# Reading a nanobody interface on an NTF2 family protein

The surface this nanobody covers is a patch of helix and neighboring loops, where charged side chains lie among nonpolar ones. It belongs to a nuclear transport factor 2 (NTF2) family protein from Sphingomonadales, and the sequence shown may be a single domain of it.

Target: MRSPDEEAALAVVDRMKEGWQKLDGDLILSLFHDDAVMQSMMKEPYRGKAEIKAMLDGFFAIATAVRMEVLNRRVEGNVVTLERRDHFTARGKSGILPAVGIFEVEDGLIRTWREYYDWGMYERQIAD

Starting nanobody: QVQLQESGGGLVQAGGSLRLSCAASGRTDNIVIMGWYRQAPGKERELVATIDDDGTTDYADSVRGRFTIARDNAKNTVYLQMNSLNPEDTAVYYCNAFKWDPDYLDFERYWGQGTQVTVSS

The two are predicted to dock like this:
């Protein structure tokens, strides 16, 4: 019993997961509005596609594997909540990062994406 | 670690032009995007224009066709040519730099102090 907006929002987030797991920065970037905001909530936001692209380029320069283990996937209106454990290999080190993402989707593209996780946990797993 | 020095603001009549400059100094390696934001009284800071290190530009809809951003990578300087100014362009304009930090494996954002642009009718 999902609305068309809910179906579209879920489809976008499913494609986002696909892009990350394929390490496909172009696919990921295509899913954002030109003026989208993406933020890890302990950091300043990335505003617009140029900054988001720079972030993707930086991460994929060091990452060789990503698998998103989805624990909870909820939608209400244009908002998707995705709780996951992200399994990654970066700088030759493998780790797991629990995270919750809040995606606000408009016209089939992400307008905002807020990420809640422990940055220190990620940082310690890729250190050295 | 990065200092941004803005210049070129001022008072101009509607229909006029101004050119803003922003020079980056300090540890300027790995600055991948430079740009301009603006903030009018009582409003939130908004993006005006960006340019990355390969020359790709982006503009807010409100300035597209009137403003041009350019970057001199050798000097770590960005310029904003503002033509056909109208009173709604009145704001403090802030230079912004977006830098990759390989020591922290993350990005850092730097802001200038701002330069006032005032467009009289």
């Amino acid at each position: 019993m999902r609305s068309p907006d809910e179906e579209a929002a879920l489809a976008v987030v499913d494609r986002m997961k696909e892009g990350w797991q394929k390490l496909d920065g172009d696919l990921i970037l295509s899913l954002f509005h030109d003026d989208a905001v993406m933020q890890s909530m302990m950091k300043e936001p990335y505003r617009g596609k140029a900054e988001i692209k720079a972030m993707l380029d930086g991460f994929f320069a060091i990452a060789t594997a990503v698998r998103m283990e989805v624990l909870n996937r909820r939608v209400e209106g244009n908002v998707v909540t995705l709780e996951r454990r992200d399994h990654f290999t970066a700088r030759g080190k493998s780790g797991i990062l629990p995270a919750v993402g809040i995606f606000e989707v408009e016209d089939g593209l992400i307008r905002t994406w807020r990420e809640y996780y422990d940055w220190g946990m990620y940082e310690r797993q890729i250190a050295d | 670690q990065v200092q941004l020095q803005e210049s070129g603001g001022g008072l101009v009549q509607a229909g006029g032009s101004l050119r803003l400059s922003c020079a980056a100094s300090g540890r300027t390696d790995n600055i991948v995007i430079m740009g301009w934001y603006r903030q009018a009284p009582g409003k939130e800071r908004e993006l005006v224009a960006t340019i990355d290190d390969d020359g790709t530009t982006d503009y807010a809809d409100s300035v597209r066709g009137r403003f041009t951003i350019a970057r001199d990578n050798a000097k770590n300087t960005v310029y904003l040519q503002m033509n056909s100014l109208n009173p709604e362009d009145t704001a403090v304009y802030y230079c912004n730099a977006f830098k990759w930090d390989p020591d922290y494996l993350d990005f850092e954002r730097y802001w200038g102090q701002g330069t006032q642009v005032t467009v009289s009718s």

Every structure and outcome here is a computed prediction, and none comes from the lab. Numbering runs sequentially along each chain, without an antibody scheme. All swaps are in the binder, and each variant is compared with the working design, the best so far.

## CDR3 along the helix and the acidic patch

Q: Binder Thr50 grazes target Ala50, Phe98 rests on target Tyr46, Glu51 and Ala54, and Phe107 covers target Tyr46, Ala54, Met55 and Gly58. What do T50I, F98Y and F107M do to predicted affinity?

A: They reduce it, and the starting design stays. The variant has no reliable pose, so the contacts cannot say which swap is responsible.

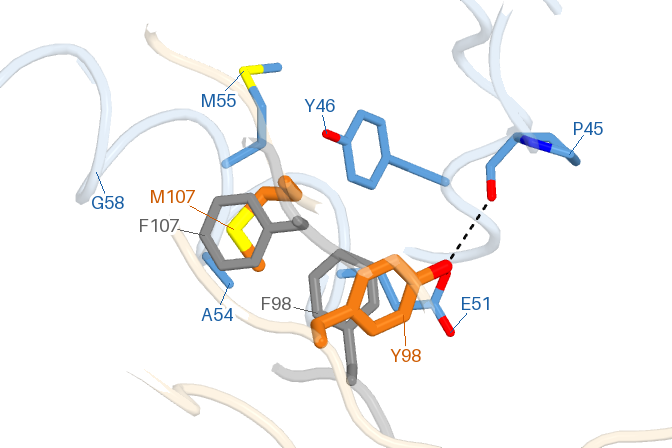
F98Y and F107M near target Tyr46, Glu51, Ala54 and Met55, with old side chains gray, new ones orange and target residues blue. Only one of the repeated predictions is pictured each time, with dashes for its possible hydrogen bonds; some don't hold up in repeat predictions, and the text doesn't count them.

Q: Binder Ile33 lies against target Ala50 and Glu51, and Phe98 sits as before. Binder Arg109 forms salt bridges with target Glu44 and Glu51 and hydrogen-bonds to the Pro45 backbone. What would you expect from I33V, F98L and R109Y?

A: Expect weaker binding, likely. Again no dependable pose emerges. Removing a positive charge from between acidic residues is a plausible cause, but the swaps are not separated here.

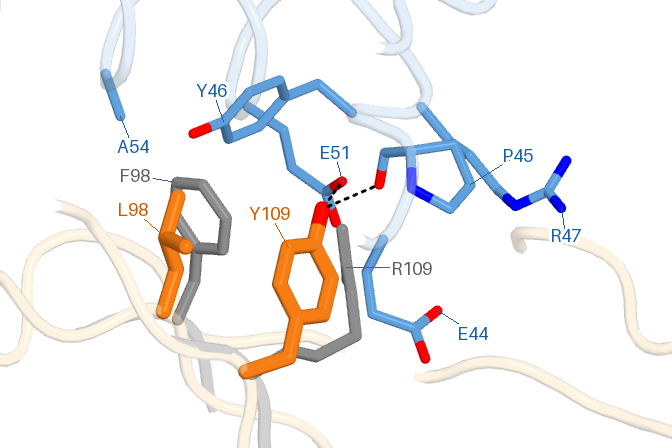
R109Y and F98L beside target Glu44, Pro45, Tyr46 and Glu51.

Q: Binder Tyr104 only brushes target Trp119 and Glu123, while Phe107 lies over Tyr46 and the target helix. Report the expected outcome of Y104I and F107L.

A: Binding is likely improved, and this becomes the working design. Ile104 nestles against target Trp119, and its backbone hydrogen-bonds to target Tyr122. Leu107 keeps target Tyr46, Ala54 and Met55 and adds a backbone hydrogen bond to Lys43. Binder Trp100 and Pro102 also reach target Phe59 and Arg91, respectively, although binder Asp106 loses its salt bridge to Lys43. Smaller branched side chains may let the loop settle better, but the credit belongs to the pair.

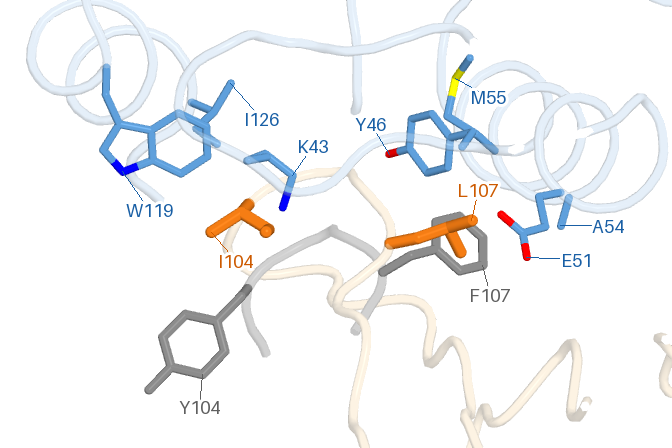
F107L and Y104I with target Lys43, Tyr46, Ala54, Met55 and Trp119.

Q: Binder Arg109 still engages target Glu44, Glu51 and the Pro45 backbone. What does R109Y alone do to predicted affinity?

A: It reduces it sharply. Tyr109 leans on Glu44, but the salt bridges and the backbone hydrogen bond are gone, as is the hydrogen bond from binder Trp111 to Glu44. A neutral ring apparently cannot replace a positive charge in this acidic patch.

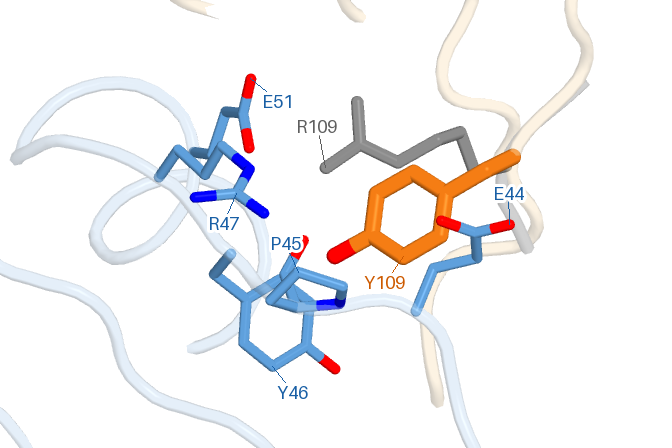
R109Y among target Glu44, Pro45, Tyr46 and Glu51.

## The CDR3 tip and its flanks

Q: Binder Leu105 sits against target Ile62, Arg91 and Ile126, with a backbone hydrogen bond to Tyr122. What would you expect from L105E?

A: Expect weaker binding, probably. Glu105 makes a salt bridge with Arg91 and still touches Ile62, but loses Ile126 and Tyr122. The new charge pair probably does not repay the cost of putting a carboxylate on a partly greasy surface.

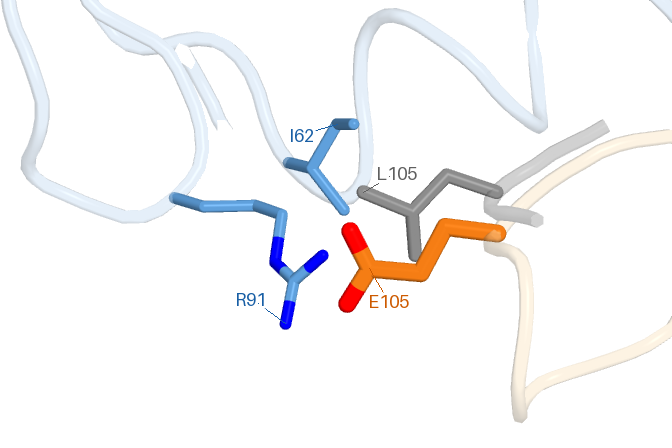
L105E near target Ile62 and Arg91, with the earlier binder overlaid on the new pose.

Q: Binder Asp53 has no lasting partner, Leu105 occupies the target's Ile62 site, and Leu107 covers target Tyr46, Ala54 and Met55. Report the expected outcome of D53S, L105F and L107H.

A: Binding is likely much impaired, and the working design stays. Ser53 remains unengaged, and Phe105 touches Arg91 and Ile126 but misses Ile62. His107 hydrogen-bonds to Tyr46 and the Ala54 backbone while leaving Met55. A polar ring may suit this nonpolar spot poorly, though no single swap can be blamed.

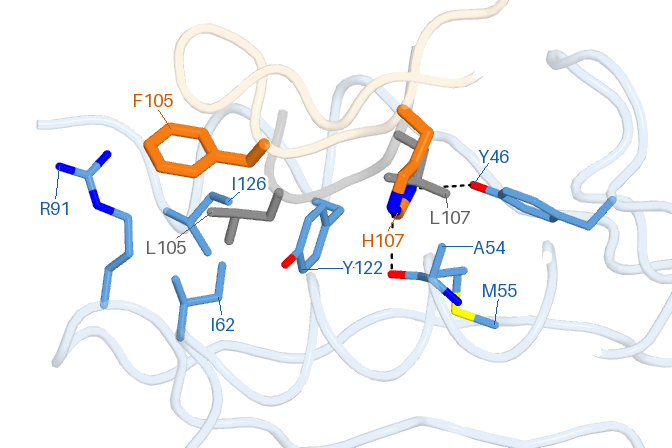
L105F and L107H with target Tyr46, Ala54, Met55, Ile62, Arg91 and Ile126.

Q: Binder Leu105 and Leu107 cover the target's Ile62 and Met55 sites, respectively. What do L105A and L107H do to predicted affinity?

A: They reduce it. Ala105 only skims target Ile62, Trp119 and Ile126. His107 touches Met55 and hydrogen-bonds to the Ala54 backbone, but gives up Tyr46. Both swaps remove nonpolar surface, so either or both could account for the decline.

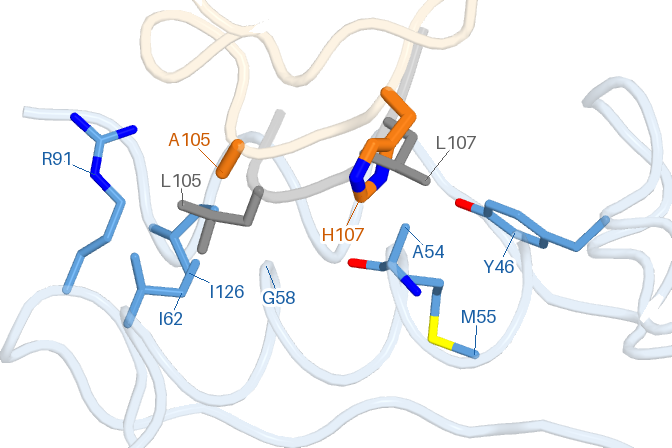
L107H and L105A near target Tyr46, Ala54, Met55, Ile62 and Ile126.

Q: Binder Leu107 fits against target Tyr46, Ala54 and Met55, and its backbone bonds to Lys43. What would you expect from L107Y alone?

A: Expect weaker binding, likely. Tyr107 keeps Ala54 and Met55 and hydrogen-bonds to the Ala54 backbone, but loses Tyr46 and Lys43. Binder Ile104 also lets go of target Trp119 and Tyr122. The larger, more polar side chain seems to unseat the loop.

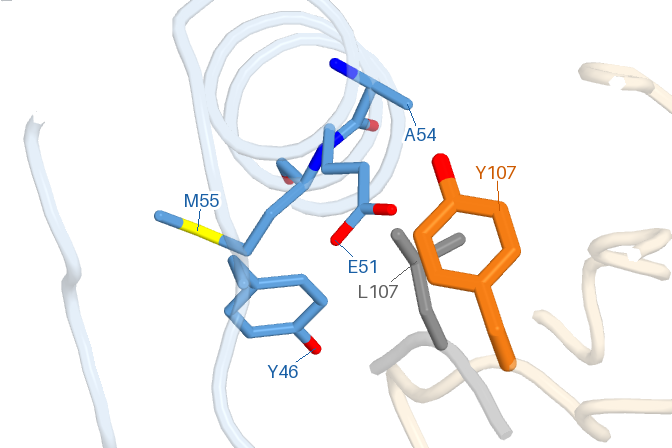
L107Y beside target Tyr46, Glu51, Ala54 and Met55.

Q: Binder Phe98 rests on target Tyr46 and Glu51, Asp103 grazes target Ile126, and Ile104 holds target Trp119 and Tyr122. Report the expected outcome of F98Y, D103G and I104R.

A: Binding is likely much impaired. No trustworthy pose is found, so the contacts offer no explanation. An added hydroxyl, a looser backbone and a charge in place of nonpolar packing are all candidates.

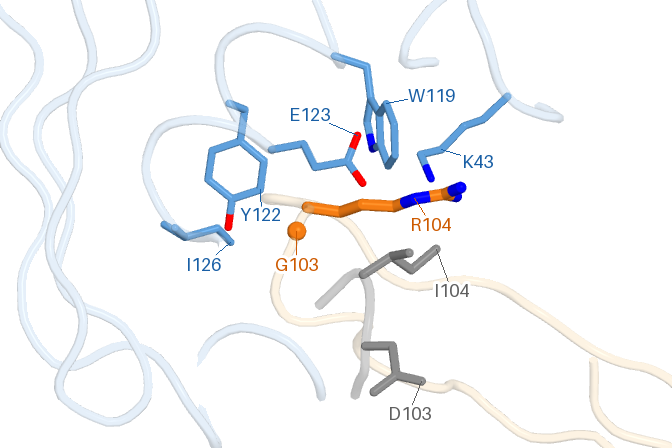
I104R and D103G near target Trp119, Tyr122, Glu123 and Ile126.

Q: Binder Val32 brushes target Ala54, Ile104 meets target Trp119, and Leu105 lies against target Ile62, Arg91 and Ile126. What do V32I, I104V and L105R do to predicted affinity?

A: They reduce it. Ile32 still only brushes Ala54, and the shorter Val104 has no consistent partner. Arg105 leaves the isoleucines and brings its positive charge close to Arg91. Repulsion and lost packing probably both contribute.

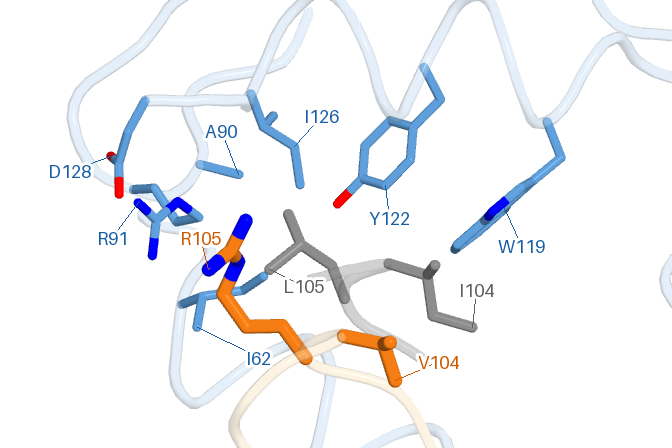
L105R and I104V with target Ile62, Arg91, Trp119, Tyr122 and Ile126.

Q: Binder Glu108 forms a salt bridge with target Lys43, while Leu105 and Leu107 cover the target's Ile62 and Met55 sites. What would you expect from L105F, L107F and E108D?

A: Expect weaker binding, probably. Phe105 retains Ile62 and Arg91, Phe107 loses Tyr46, and the shorter Asp108 no longer holds Lys43, which pairs with binder Asp106. The loss of Tyr46 echoes L107Y and suggests a poor fit for a ring at 107, though that swap is not isolated.

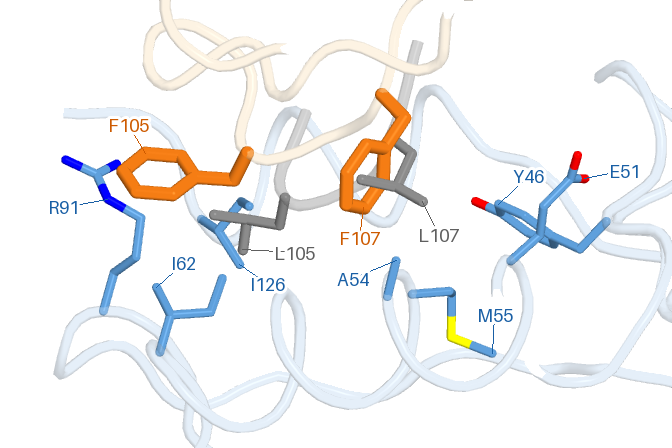
L105F and L107F near target Tyr46, Ala54, Met55, Ile62 and Arg91.

Q: Binder Ile33 touches target Ala50, Glu51 and Ala54, Asp103 grazes target Ile126, and Leu105 meets target Ile62, Arg91, Tyr122 and Ile126. Report the expected outcome of I33V, D103E and L105F.

A: Binding is likely improved, and all three swaps enter the working design. Val33 touches Ala50, Glu103 has no stable partner, and Phe105 rests on Ile62 and Arg91. Binder Asp58 gains a hydrogen bond to the target Ala50 backbone and Asp106 regains target Lys43, while binder Ile104 slips off target Trp119.

These mixed changes do not clearly explain the gain. L105F also appears in variants that fare worse, but those replace Leu107 too, so phenylalanine at 105 seems at least acceptable when that leucine stays.

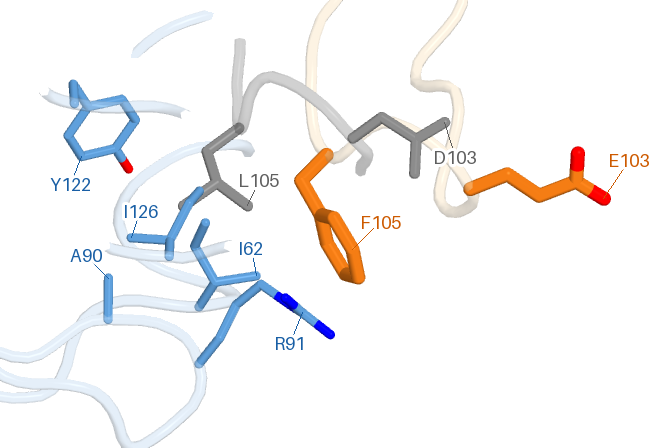
L105F and D103E beside target Ile62, Arg91, Tyr122 and Ile126.

## The CDR3 base, CDR1 and CDR2

Q: Binder Phe98 lies against target Tyr46 and Glu51. What does F98L alone do to predicted affinity?

A: It raises it, and Leu98 joins the working design. Leucine touches the same residues, so the contacts do not explain the gain, though a smaller side chain may fit more easily. The earlier variant pairing F98L with R109Y probably suffered from the loss of arginine.

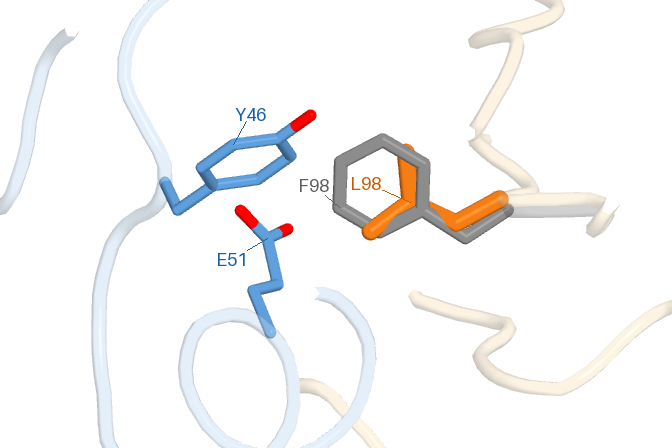
F98L against target Tyr46 and Glu51.

Q: Binder Val32 only just reaches target Ala54. What would you expect from V32Y?

A: Expect roughly unchanged binding, so Val32 stays. Tyr32 makes fuller contact with Ala54, but covering a small side chain at what is probably the rim seems to add little.

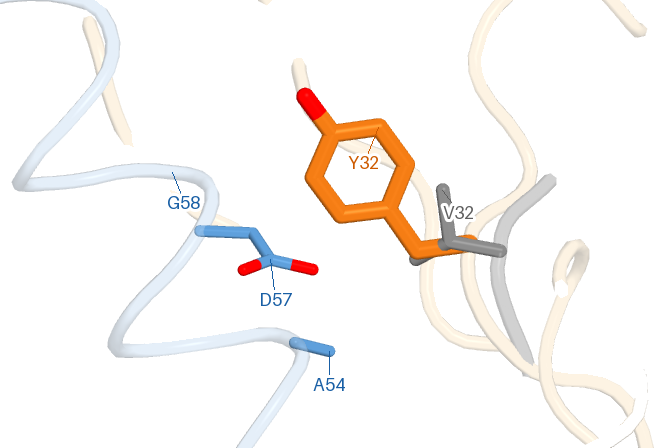
V32Y near target Ala54, Asp57 and Gly58.

Q: Binder Thr50 skims target Ala50 and Glu51, Asp58 hydrogen-bonds to the target backbone at Lys49 and Ala50, and Arg109 holds target Glu44, Pro45 and Glu51. Report the expected outcome of T50M, D58Y and R109M.

A: Binding is likely much impaired. The binder shifts, with Met50 on Ala50, Tyr58 on Lys49 and Ala50, and Met109 hardly reaching Glu51. Packing has replaced hydrogen bonds and salt bridges. Given R109Y, the missing arginine is a strong suspect, though the other swaps may contribute.

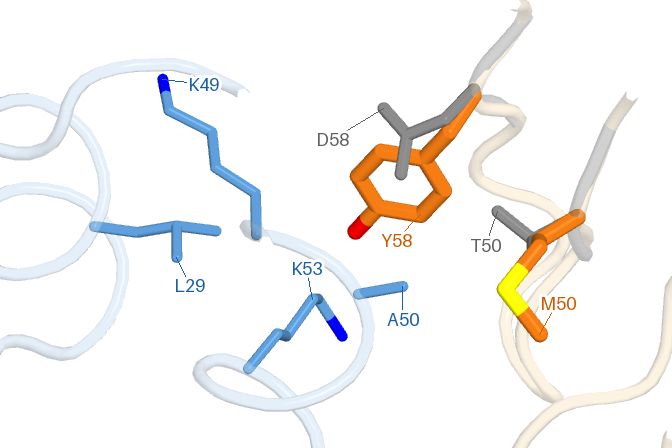
D58Y and T50M near target Lys49, Ala50 and Lys53, with the earlier binder overlaid on the new pose.

Q: Binder Val32 remains in glancing contact with target Ala54. What does V32I alone do to predicted affinity?

A: It leaves it about the same, and the working design is unchanged. Ile32 sits more closely against Ala54 but, like tyrosine, brings no clear benefit. This position appears tolerant.

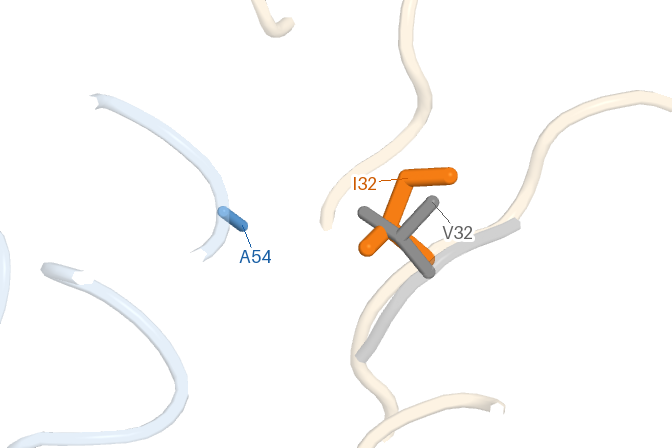
V32I beside target Ala54.

Q: Binder Trp100 lies over target Gly58. What would you expect from W100D?

A: Expect weaker binding, likely, so Trp100 stays. Asp100 scarcely reaches Gly58. Glycine leaves the helix surface open to a broad, flat ring, which a short charged side chain probably cannot replace.

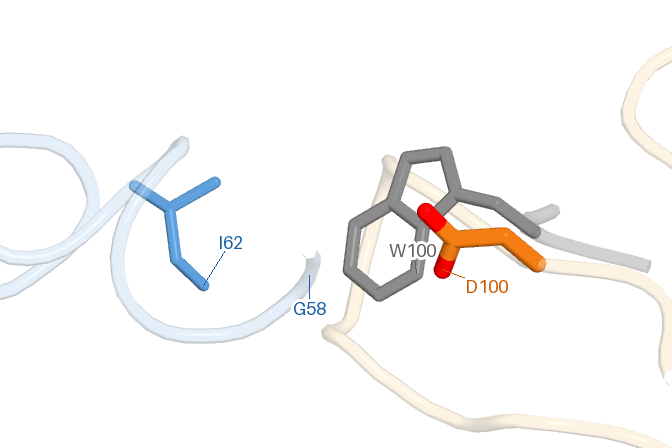
W100D near target Gly58 and Ile62.

## What the target wants

The best design carries I33V, F98L, D103E, Y104I, L105F and F107L. It is predicted to bind far better than the start, with a confidently modelled interface.

Final nanobody: QVQLQESGGGLVQAGGSLRLSCAASGRTDNIVVMGWYRQAPGKERELVATIDDDGTTDYADSVRGRFTIARDNAKNTVYLQMNSLNPEDTAVYYCNALKWDPEIFDLERYWGQGTQVTVSS

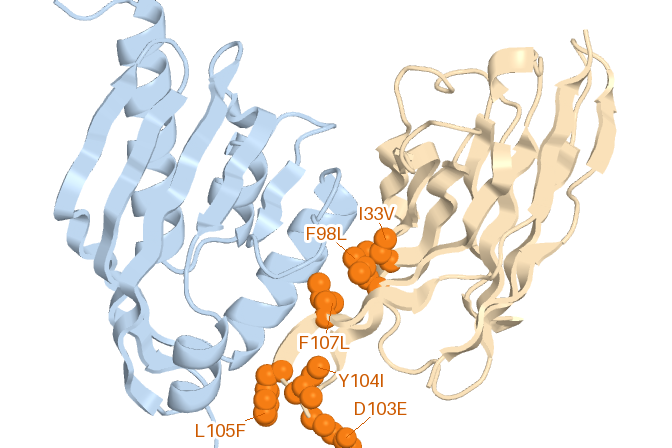
The whole final complex, with the target pale blue, the binder pale orange and side chains that differ from the start as orange spheres.

The predictions favor a positive charge at binder position 109, where arginine joins target Glu44, Glu51 and the Pro45 backbone. Around it they favor leucines: Leu98 on target Tyr46 and Glu51, and Leu107 on target Tyr46, Ala54 and Met55. Larger nonpolar side chains suit positions 100 and 105, with tryptophan over target Gly58 and phenylalanine or leucine against target Ile62 and Arg91. Ile104 and Val33 arrive alongside other swaps, so their own value is uncertain.

Polar contacts complete the modelled interface: binder Tyr37 with target Glu51, binder Asp54 with target Lys53, binder Asp58 with the target backbone at Lys49 and Ala50, and binder Asp106 with target Lys43. That last salt bridge also appears in many poorer variants, so it is no guide by itself.

The predictions argue against removing Arg109, putting a polar ring at 107, placing either charge at 105, or trading Trp100 for a small acid. Extra bulk at 32 makes little difference. On this surface, a new hydrogen bond or salt bridge is not expected to help when it costs well-fitted nonpolar packing.